Editing a nanobody against AF_0307

The target is the uncharacterized protein AF_0307 from Archaeoglobus fulgidus.

Target sequence: GSAVDYILEKNFGDRFVKKEFKLWPYYENIKEVIKWIENESDAVAFSSHTARLFDSTLLERRGIKIIPIIFVRHPIIRIHSAYHYERKQVDIFRPGPVIARNTDFKGYVEIRLAIPRQEFNVSNFHVFRLADMLHGEKNMKPLEKALIALKRLPFIGLVEEFEKSMTKLEETVREYFPEFKASVIRTNVQFSPDMPLEERLKIIKNEVGKDFYKKLMEINEEDMVLWEKVVDMYKEGF

Starting nanobody, numbered sequentially rather than by an antibody scheme: QWQLVESGGGLVQAGGSLRLSCTASGFTFSSYAMGWYRQTAGNEREWVAFITSGGSTTYADSVKGRFTISRDNAKNTVYLQMNSLKPEDTAVYYCAALTYVSYGKSWYDYWGQGTPVTVSS

The two are predicted to dock like this:
């Protein structure tokens, strides 16, 4: 997110680059992402909302070590936050902002579910993204792929435990960049005035109604499993 | 027993207009978002336009400014007004009720049979 982008920019300056890609098809996406990484020979930090995850051995065989920086968040809170973020964008071409500006939250979810290749934006988003690491494993269910990916990742952040996540990020990155500081941004990124998680969920449930909220939870049940796993990891002090 | 019936397709010259209708039965029409899709031979169906249960509309870039989706909840009908038609708009047009879908599952369960539109040059 934007906080991570700020940290990367502060640590790496001109060696931090951003780019966006077409999400589909998968293999064209990762081809372009790999090309970007190789062509930006002076860069060491890369940020993209649309770069898809791939098996890091594709680049390690070429002498490039990849440390993916991926965060998970409670899936309902993520979707609701994405809706409000997108409705503030002035973009007239991308479907997300256009849909968000022209609907309430329930309508946003309904339309994103109905557009092919856009349902992941409101259904099992984190599982979808992590499962890409094992994209070629056709006989494996997406949640299974995501849980294996979770075990293989050198870092996974939890938005609800942002400070602990920053400490873990520092530990991970300092193996390669000893001067890396995630804590330098803390005073500039004050804690959101966000209310407790349970209160936020109650507000959303009241906003969309009980029946729709149940459906929203059902289409995100795999993300709930993934999220709870990461929550447990952070409780255990990994 | 959900039923969606499209009508209004036909042959039209480039630059012309058509109005498609889709009449729904077997469900509470006013509670559902409705959409129009189209399909050309050998391709997947592509979305064209959506209208929410509350009346808000969105359009694919290829049809913005030329097509208008609307609904009449009293008649259980969704419309697609197609103006300034191009040969590239030639397709079979389908309406759909936008229902709850699970991750990885298709929303195709509630489609009409389609109405063909041919735009000649």
């Amino acid at each position: 997110g934007s906080a991570v982008d700020y940290i990367l920019e502060k640590n790496f300056g001109d060696r931090f680059v951003k780019k966006e890609f077409k999400l589909w098809p998968y293999y064209e996406n990762i081809k372009e992402v790999i090309k970007w990484i190789e062509n930006e020979s002076d860069a060491v930090a890369f940020s993209s909302h649309t770069a898809r995850l791939f098996d890091s051995t594709l680049l390690e065989r070429r002498g490039i070590k990849i440390i993916p920086i991926i965060f998970v968040r409670h899936p309902i809170i993520r979707i609701h936050s994405a809706y409000h973020y997108e409705r503030k964008q002035v973009d007239i071409f991308r479907p997300g902002p256009v849909i968000a500006r022209n609907t309430d939250f329930k309508g946003y979810v309904e339309i994103r579910l109905a557009i092919p290749r856009q349902e992941f934006n409101v259904s099992n988003f984190h599982v979808f993204r992590l499962a890409d690491m094992l994209h070629g494993e056709k006989n494996m269910k997406p949640l299974e792929k995501a849980l294996i990916a979770l075990k293989r990742l050198p870092f996974i952040g939890l938005v609800e435990e942002f400070e602990k996540s920053m400490t873990k990020l520092e530990e991970t990155v300092r193996e390669y960049f000893p001067e890396f500081k995630a804590s330098v941004i803390r005073t500039n990124v004050q804690f959101s005035p966000d209310m407790p998680l349970e209160e936020r969920l109650k507000i959303i449930k009241n906003e969309v109604g009980k029946d729709f909220y149940k459906k929203l939870m059902e289409i995100n049940e795999e993300d709930m499993v993934l999220w709870e796993k990461v929550v447990d990891m952070y409780k255990e002090g990994f | 027993q959900w039923q969606l019936v499209e009508s209004g397709g036909g042959l039209v010259q480039a630059g012309g207009s058509l109005r498609l209708s889709c009449t729904a039965s077997g469900f509470t029409f006013s509670s559902y978002a409705m959409g129009w899709y189209r399909q050309t031979a050998g391709n997947e169906r592509e979305w064209v336009a959506f209208i929410t249960s509350g009346g808000s509309t969105t359009y694919a870039d290829s049809v913005k400014g030329r097509f208008t989706i609307s609904r009449d909840n009293a008649k259980n009908t969704v419309y697609l007004q197609m103006n300034s038609l191009k040969p590239e708009d030639t397709a079979v047009y389908y309406c759909a009720a936008l229902t709850y879908v699970s991750y990885g599952k298709s929303w195709y369960d509630y489609w009409g049979q389609g109405t063909p539109v041919t735009v000649s040059s």

Every structure and binding outcome here is a computed prediction, with no measurement behind it.

Is the F50V+T58Y candidate a stronger or weaker binder than its parent, the starting nanobody? The parent cannot be placed reliably on the target, so the contacts of these two CDR2 residues are unknown.

Prediction: Far stronger, and it becomes the parent. Binder V50 rests against target I111 and A114, while binder Y58 covers target V98, I99, I111 and I115. A compact aliphatic group and a broad aromatic ring plausibly suit this hydrophobic patch, though neither edit can be credited alone.

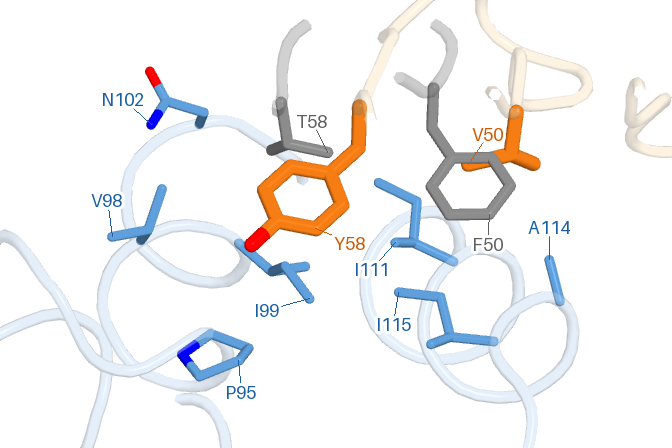
F50V+T58Y, with old side chains in gray, new ones in orange, and target residues including V98, I99, I111, A114 and I115 in blue. Each close-up shows one of several predicted models, with close polar atoms joined by dashes; a bond that most other predictions lack is treated as absent in the text.

Does Q1E+A41P+K86R damage the interface? None of these framework residues holds a contact with the target in the parent.

Prediction: No, binding likely holds, and the parent stays. The replacements also make no lasting contact, which probably explains the tie. Contacts appear elsewhere, including a hydrogen bond from binder S102 to target E221, without evident benefit.

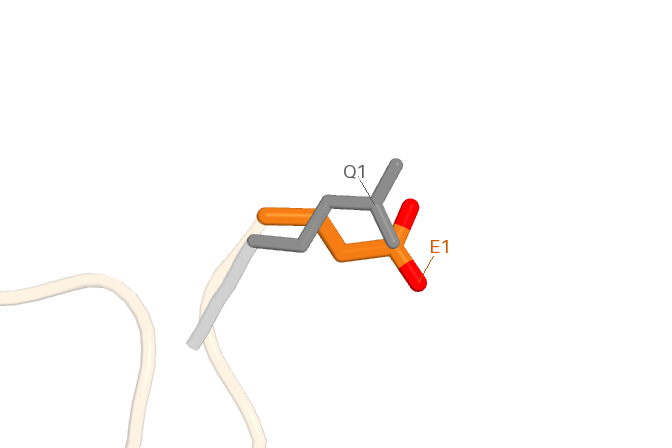
Q1E, with no target residue near enough to draw.

Which binds more strongly, T52N or the parent? Binder T52, in CDR2, sits against target G107, E110 and I111.

Prediction: The parent, by a wide margin, so the edit is dropped. The candidate has no dependable placement from which to read contacts. Asparagine's longer, polar amide may fit poorly so close to the target helix.

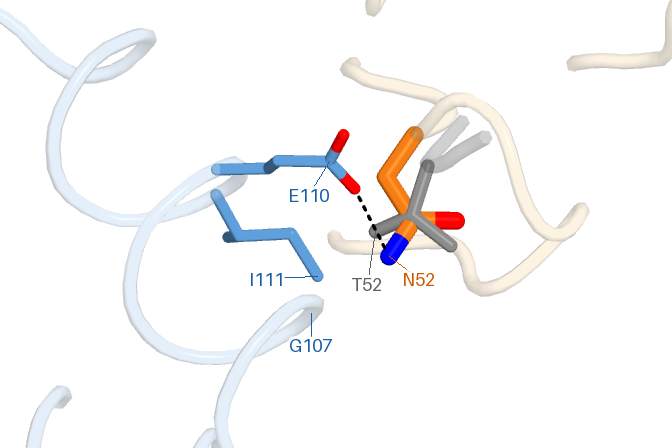
T52N beside target G107, E110 and I111.

What happens to binding with T52S+A97K? Binder T52 touches target G107, E110 and I111, while binder A97, in CDR3, has no stable contact.

Prediction: Binding stays put, and neither edit is kept. Binder S52 retains only target I111, and hydrogen bonds form from binder S56 to the target N102 backbone and from binder Y103 to target E222. A small hydroxyl side chain seems sufficient at binder position 52.

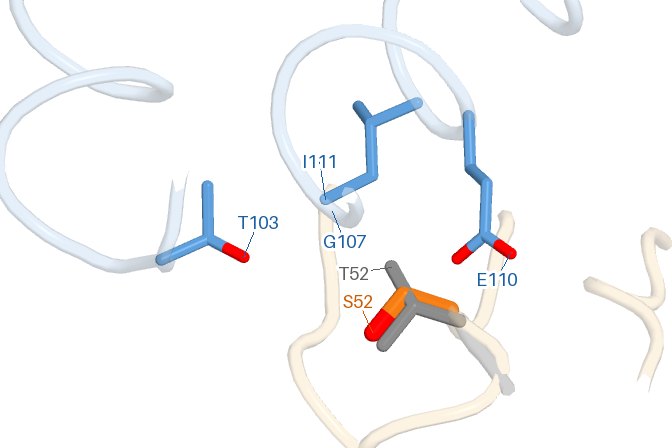
T52S beside target T103, G107, E110 and I111.

Does T23A+E44Q+A97K+V101T make the nanobody less effective at binding? The first two positions lie in the framework and the others in CDR3, and none steadily engages the target.

Prediction: No, about equally effective, so the parent remains. Binder T101 just grazes target I219, and the other replacements form no lasting contacts. New hydrogen bonds elsewhere, including binder S102 to the target E218 backbone, bring no clear gain.

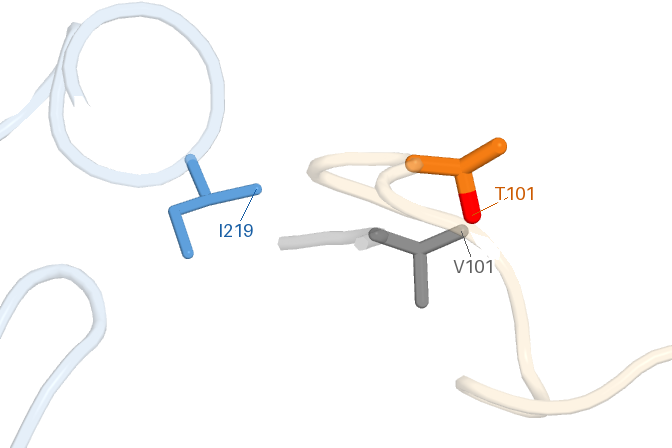
V101T near target I219.

Does S31D+L98V+V101T+S102R+Y103G compromise binding? Binder L98, in CDR3, brushes target E110. Binder S31, in CDR1, and the other three CDR3 residues lack steady partners.

Prediction: It doesn't; it strengthens it, and this candidate becomes the parent. Binder V98 nestles against target L113 and A114, and binder R102 forms a salt bridge with target E221. Binder D31 skims target E110, while binder T101 and G103 stay free. Added nonpolar contact and charge pairing may both help, but the five edits cannot be separated.

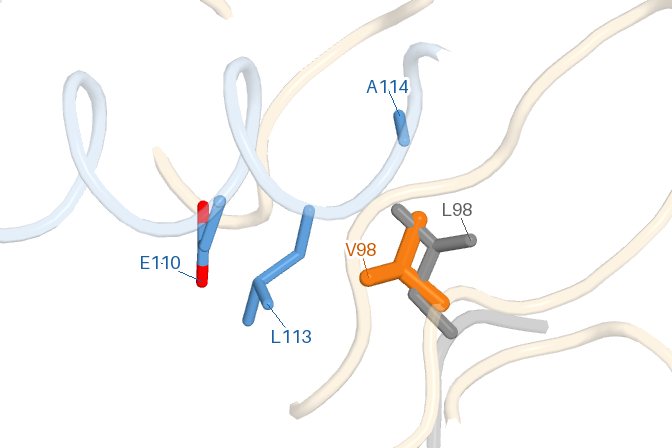
L98V beside target E110, L113 and A114.

Is T52S+A97K+T99S+G104S a stronger or weaker binder than the parent? Of the original residues, only binder T52 contacts the target, at G107, E110 and I111. The rest belong to CDR3.

Prediction: Neither, about on par, so the parent stands. Binder S52 keeps target I111, binder S99 lightly meets target L113, and binder Y108 gains target A114. Small losses and gains may cancel.

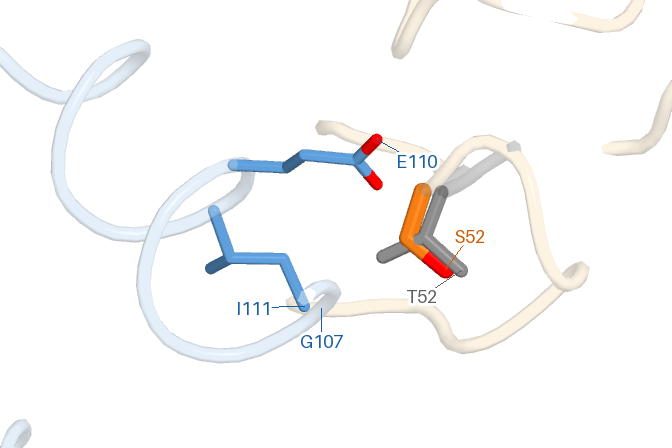
T52S with target G107, E110 and I111.

Does T52S+V98F+T99S+S106T harm the interface? Binder T52 lies against target G107, E110 and I111, and binder V98 against target L113 and A114. Binder T99 and S106, in CDR3, have no regular partners.

Prediction: Yes, binding likely suffers, and the edits are discarded. Binder F98 keeps target L113 but loses A114, binder S52 holds only target I111, and binder T106 reaches target E119. The bulky phenylalanine may sit awkwardly in this version of the loop, although it is not tested alone.

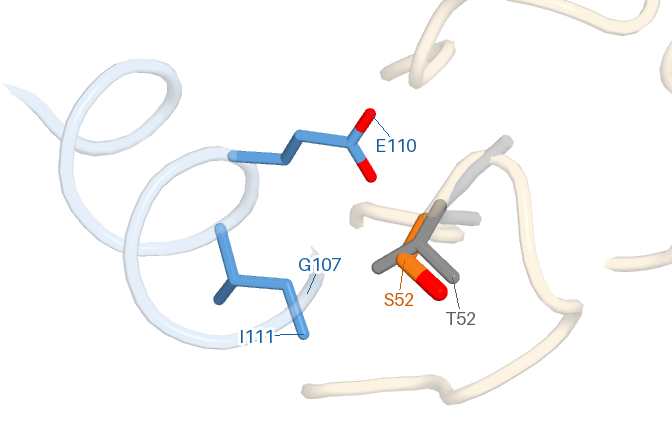
T52S next to target G107, E110 and I111.

How does V98L+Y100H+G103L rank against the parent? In CDR3, binder V98 touches target L113 and A114, binder Y100 spans target L113, F212, K215 and I219, and binder G103 is unengaged.

Prediction: They look equivalent, and the parent is retained. The nanobody shifts on the target, with binder L98 on target A114, binder H100 on target K215 alone, and binder L103 on target I219. Binder Y58 loses target V98, and binder R102 trades its salt bridge for a hydrogen bond to the target A114 backbone. The new contacts perhaps offset the lost ones.

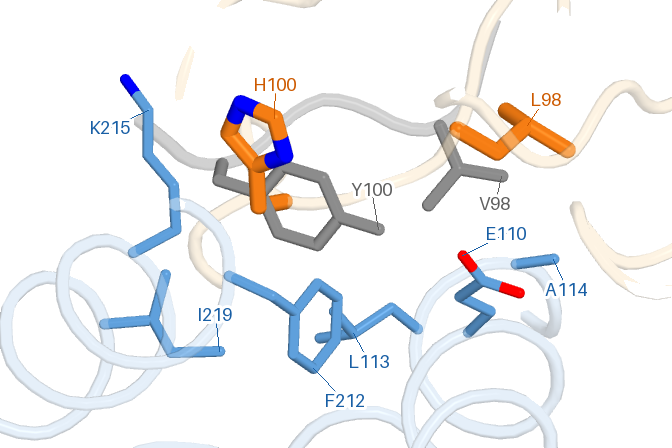
V98L+Y100H among target E110, L113, A114, F212, K215 and I219.

What does introducing T52S+S106Y do to binding? Binder T52 meets target G107, E110 and I111, while binder S106 has no settled contact.

Prediction: Binding stays about level, and the parent is unchanged. Binder S52 touches only target I111, and binder Y106 leans on target P116. Binder R102 switches its salt bridge from target E221 to E222, suggesting that either neighboring acid can serve.

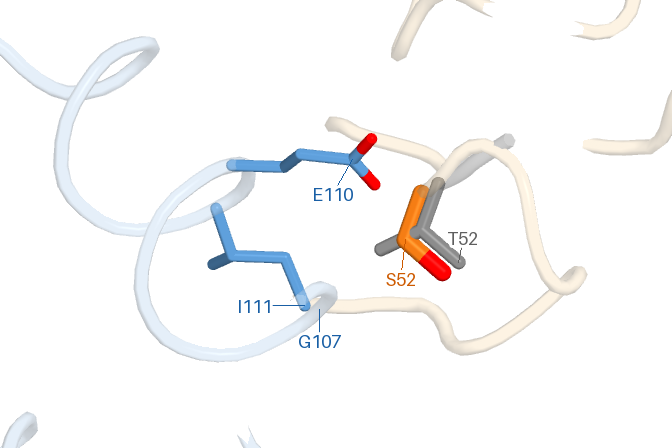
T52S alongside target G107, E110 and I111.

Does T52S+A97K+V98F+T99S render the binder less effective? Binder T52 contacts target G107, E110 and I111, and binder V98 contacts target L113 and A114. The other two residues hold no contacts.

Prediction: Yes, less effective, so the parent stays. Binder S52 keeps only target I111, and binder F98 only target L113. Despite new hydrogen bonds, binder Y100 loses target L113 and F212. Both this candidate and the weaker one with S106T carry V98F, so the ring may unsettle the surrounding loop in this parent.

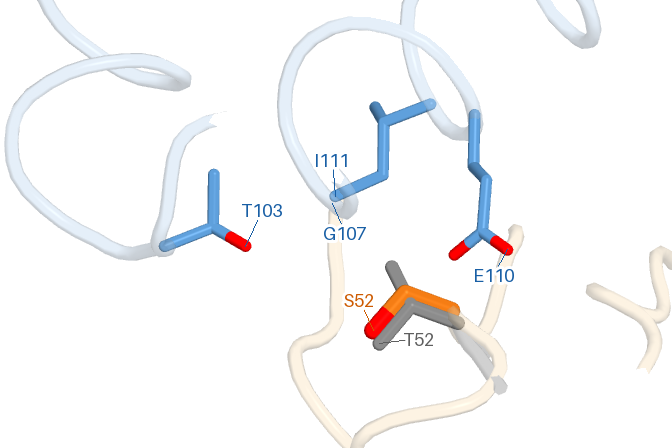
T52S with target T103, G107, E110 and I111.

Is binding compromised by T52S+V98A+T99S+G104S+S106Y? Binder T52 rests on target G107, E110 and I111, and binder V98 on target L113 and A114. The other three lack stable contacts.

Prediction: No, it is slightly strengthened, and this candidate becomes the parent. Among the new residues, only binder S52 steadily touches the target, at I111. Elsewhere, binder W47 gains target A114, while binder Y108 gains target L113 and a hydrogen bond to the target E110 backbone. The edits may let these aromatics settle closer, but no single one can be credited.

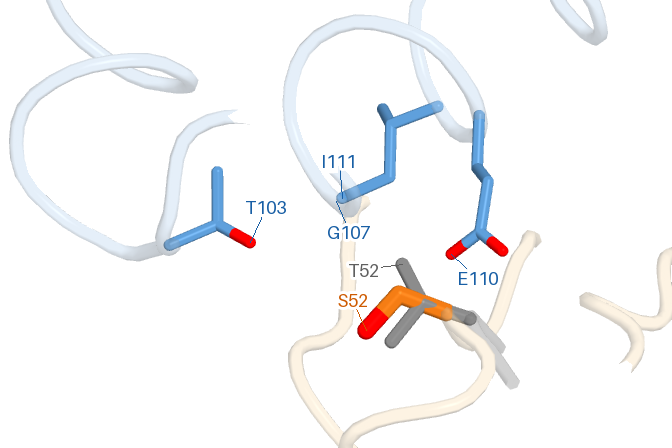
T52S near target T103, G107, E110 and I111.

Is A97K+A98F+Y106T stronger or weaker than the parent? None of these three CDR3 residues has a persistent target contact beforehand.

Prediction: Neither, roughly on par, and the edits are not kept. Binder F98 reaches target E110, L113, F212 and K215, and the loop backbone hydrogen-bonds to target K215. However, binder Y100 loses target I219, and binder R102 loses its salt bridge. Phenylalanine therefore seems able to fit here, with an effect that depends on the surrounding loop.

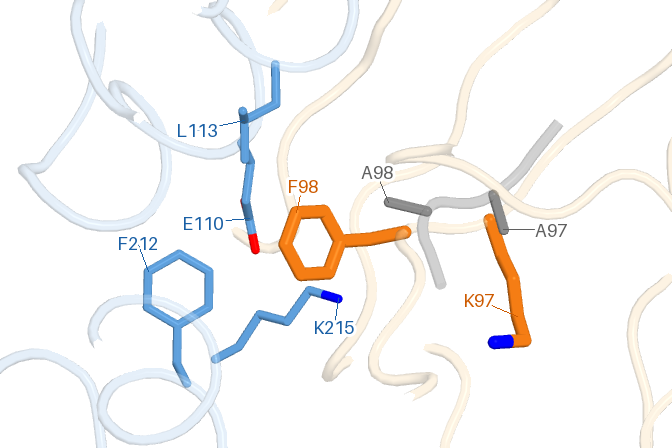
A97K+A98F with target E110, L113, F212 and K215.

Would A97K+A98L+Y106T damage the interface? In the parent, binder A97, A98 and Y106 have no steady target partners.

Prediction: No, binding likely holds, and the parent remains. Binder L98 lies against target E110 and L113, while binder R102 loses its salt bridge to target E221. The added packing may merely balance that loss.

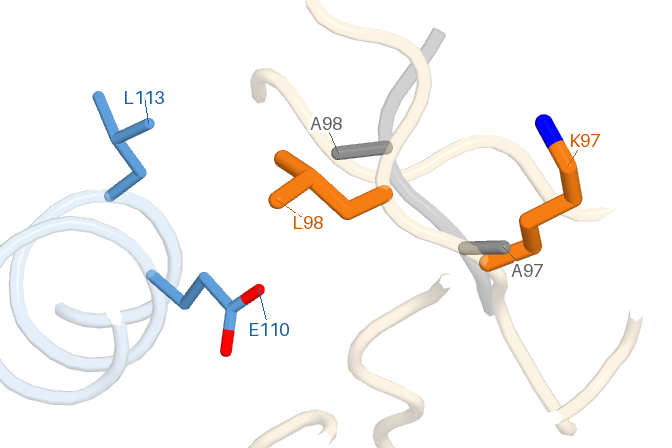
A97K+A98L with target E110 and L113.

The best design overall is the T52S+V98A+T99S+G104S+S106Y candidate, which has a confidently modelled interface and is predicted to bind far better than the start. Relative to the start, it carries S31D+F50V+T52S+T58Y+L98A+T99S+V101T+S102R+Y103G+G104S+S106Y.

Final sequence: QWQLVESGGGLVQAGGSLRLSCTASGFTFSDYAMGWYRQTAGNEREWVAVISSGGSTYYADSVKGRFTISRDNAKNTVYLQMNSLKPEDTAVYYCAAASYTRGSKYWYDYWGQGTPVTVSS

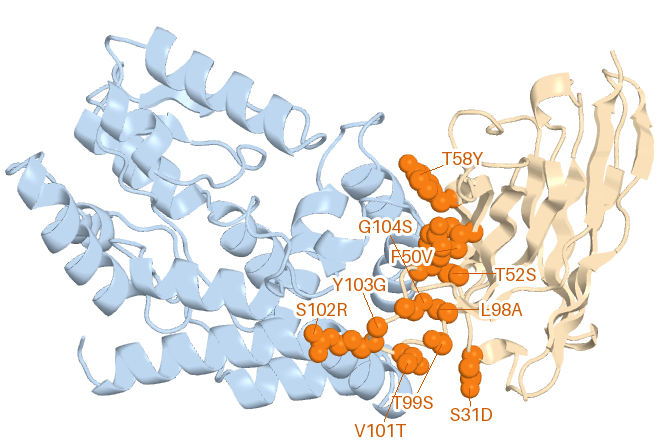
The final complex, with the target pale blue, the binder pale orange, and side chains that differ from the start as orange spheres.

The predictions favor a binder that covers this target's hydrophobic helical surface. In CDR2, that means pairing a compact nonpolar residue at binder position 50, against target I111 and A114, with an aromatic at binder position 58, across target P95, V98, I99, I111 and I115. Binder position 52 suits serine or threonine, while asparagine is best avoided.

The binder's aromatics W47, Y100, W107 and Y108 extend the coverage over target L113, A114, P116 and I219. Binder S53 hydrogen-bonds to target E110, and binder Y37 to the target A114 backbone. A positive charge at binder position 102 complements target E221, though candidates that lose this salt bridge while gaining other contacts can tie. At binder position 98, the predictions accept alanine, valine or leucine, whereas phenylalanine is risky, appearing only in candidates that weaken or match their parent.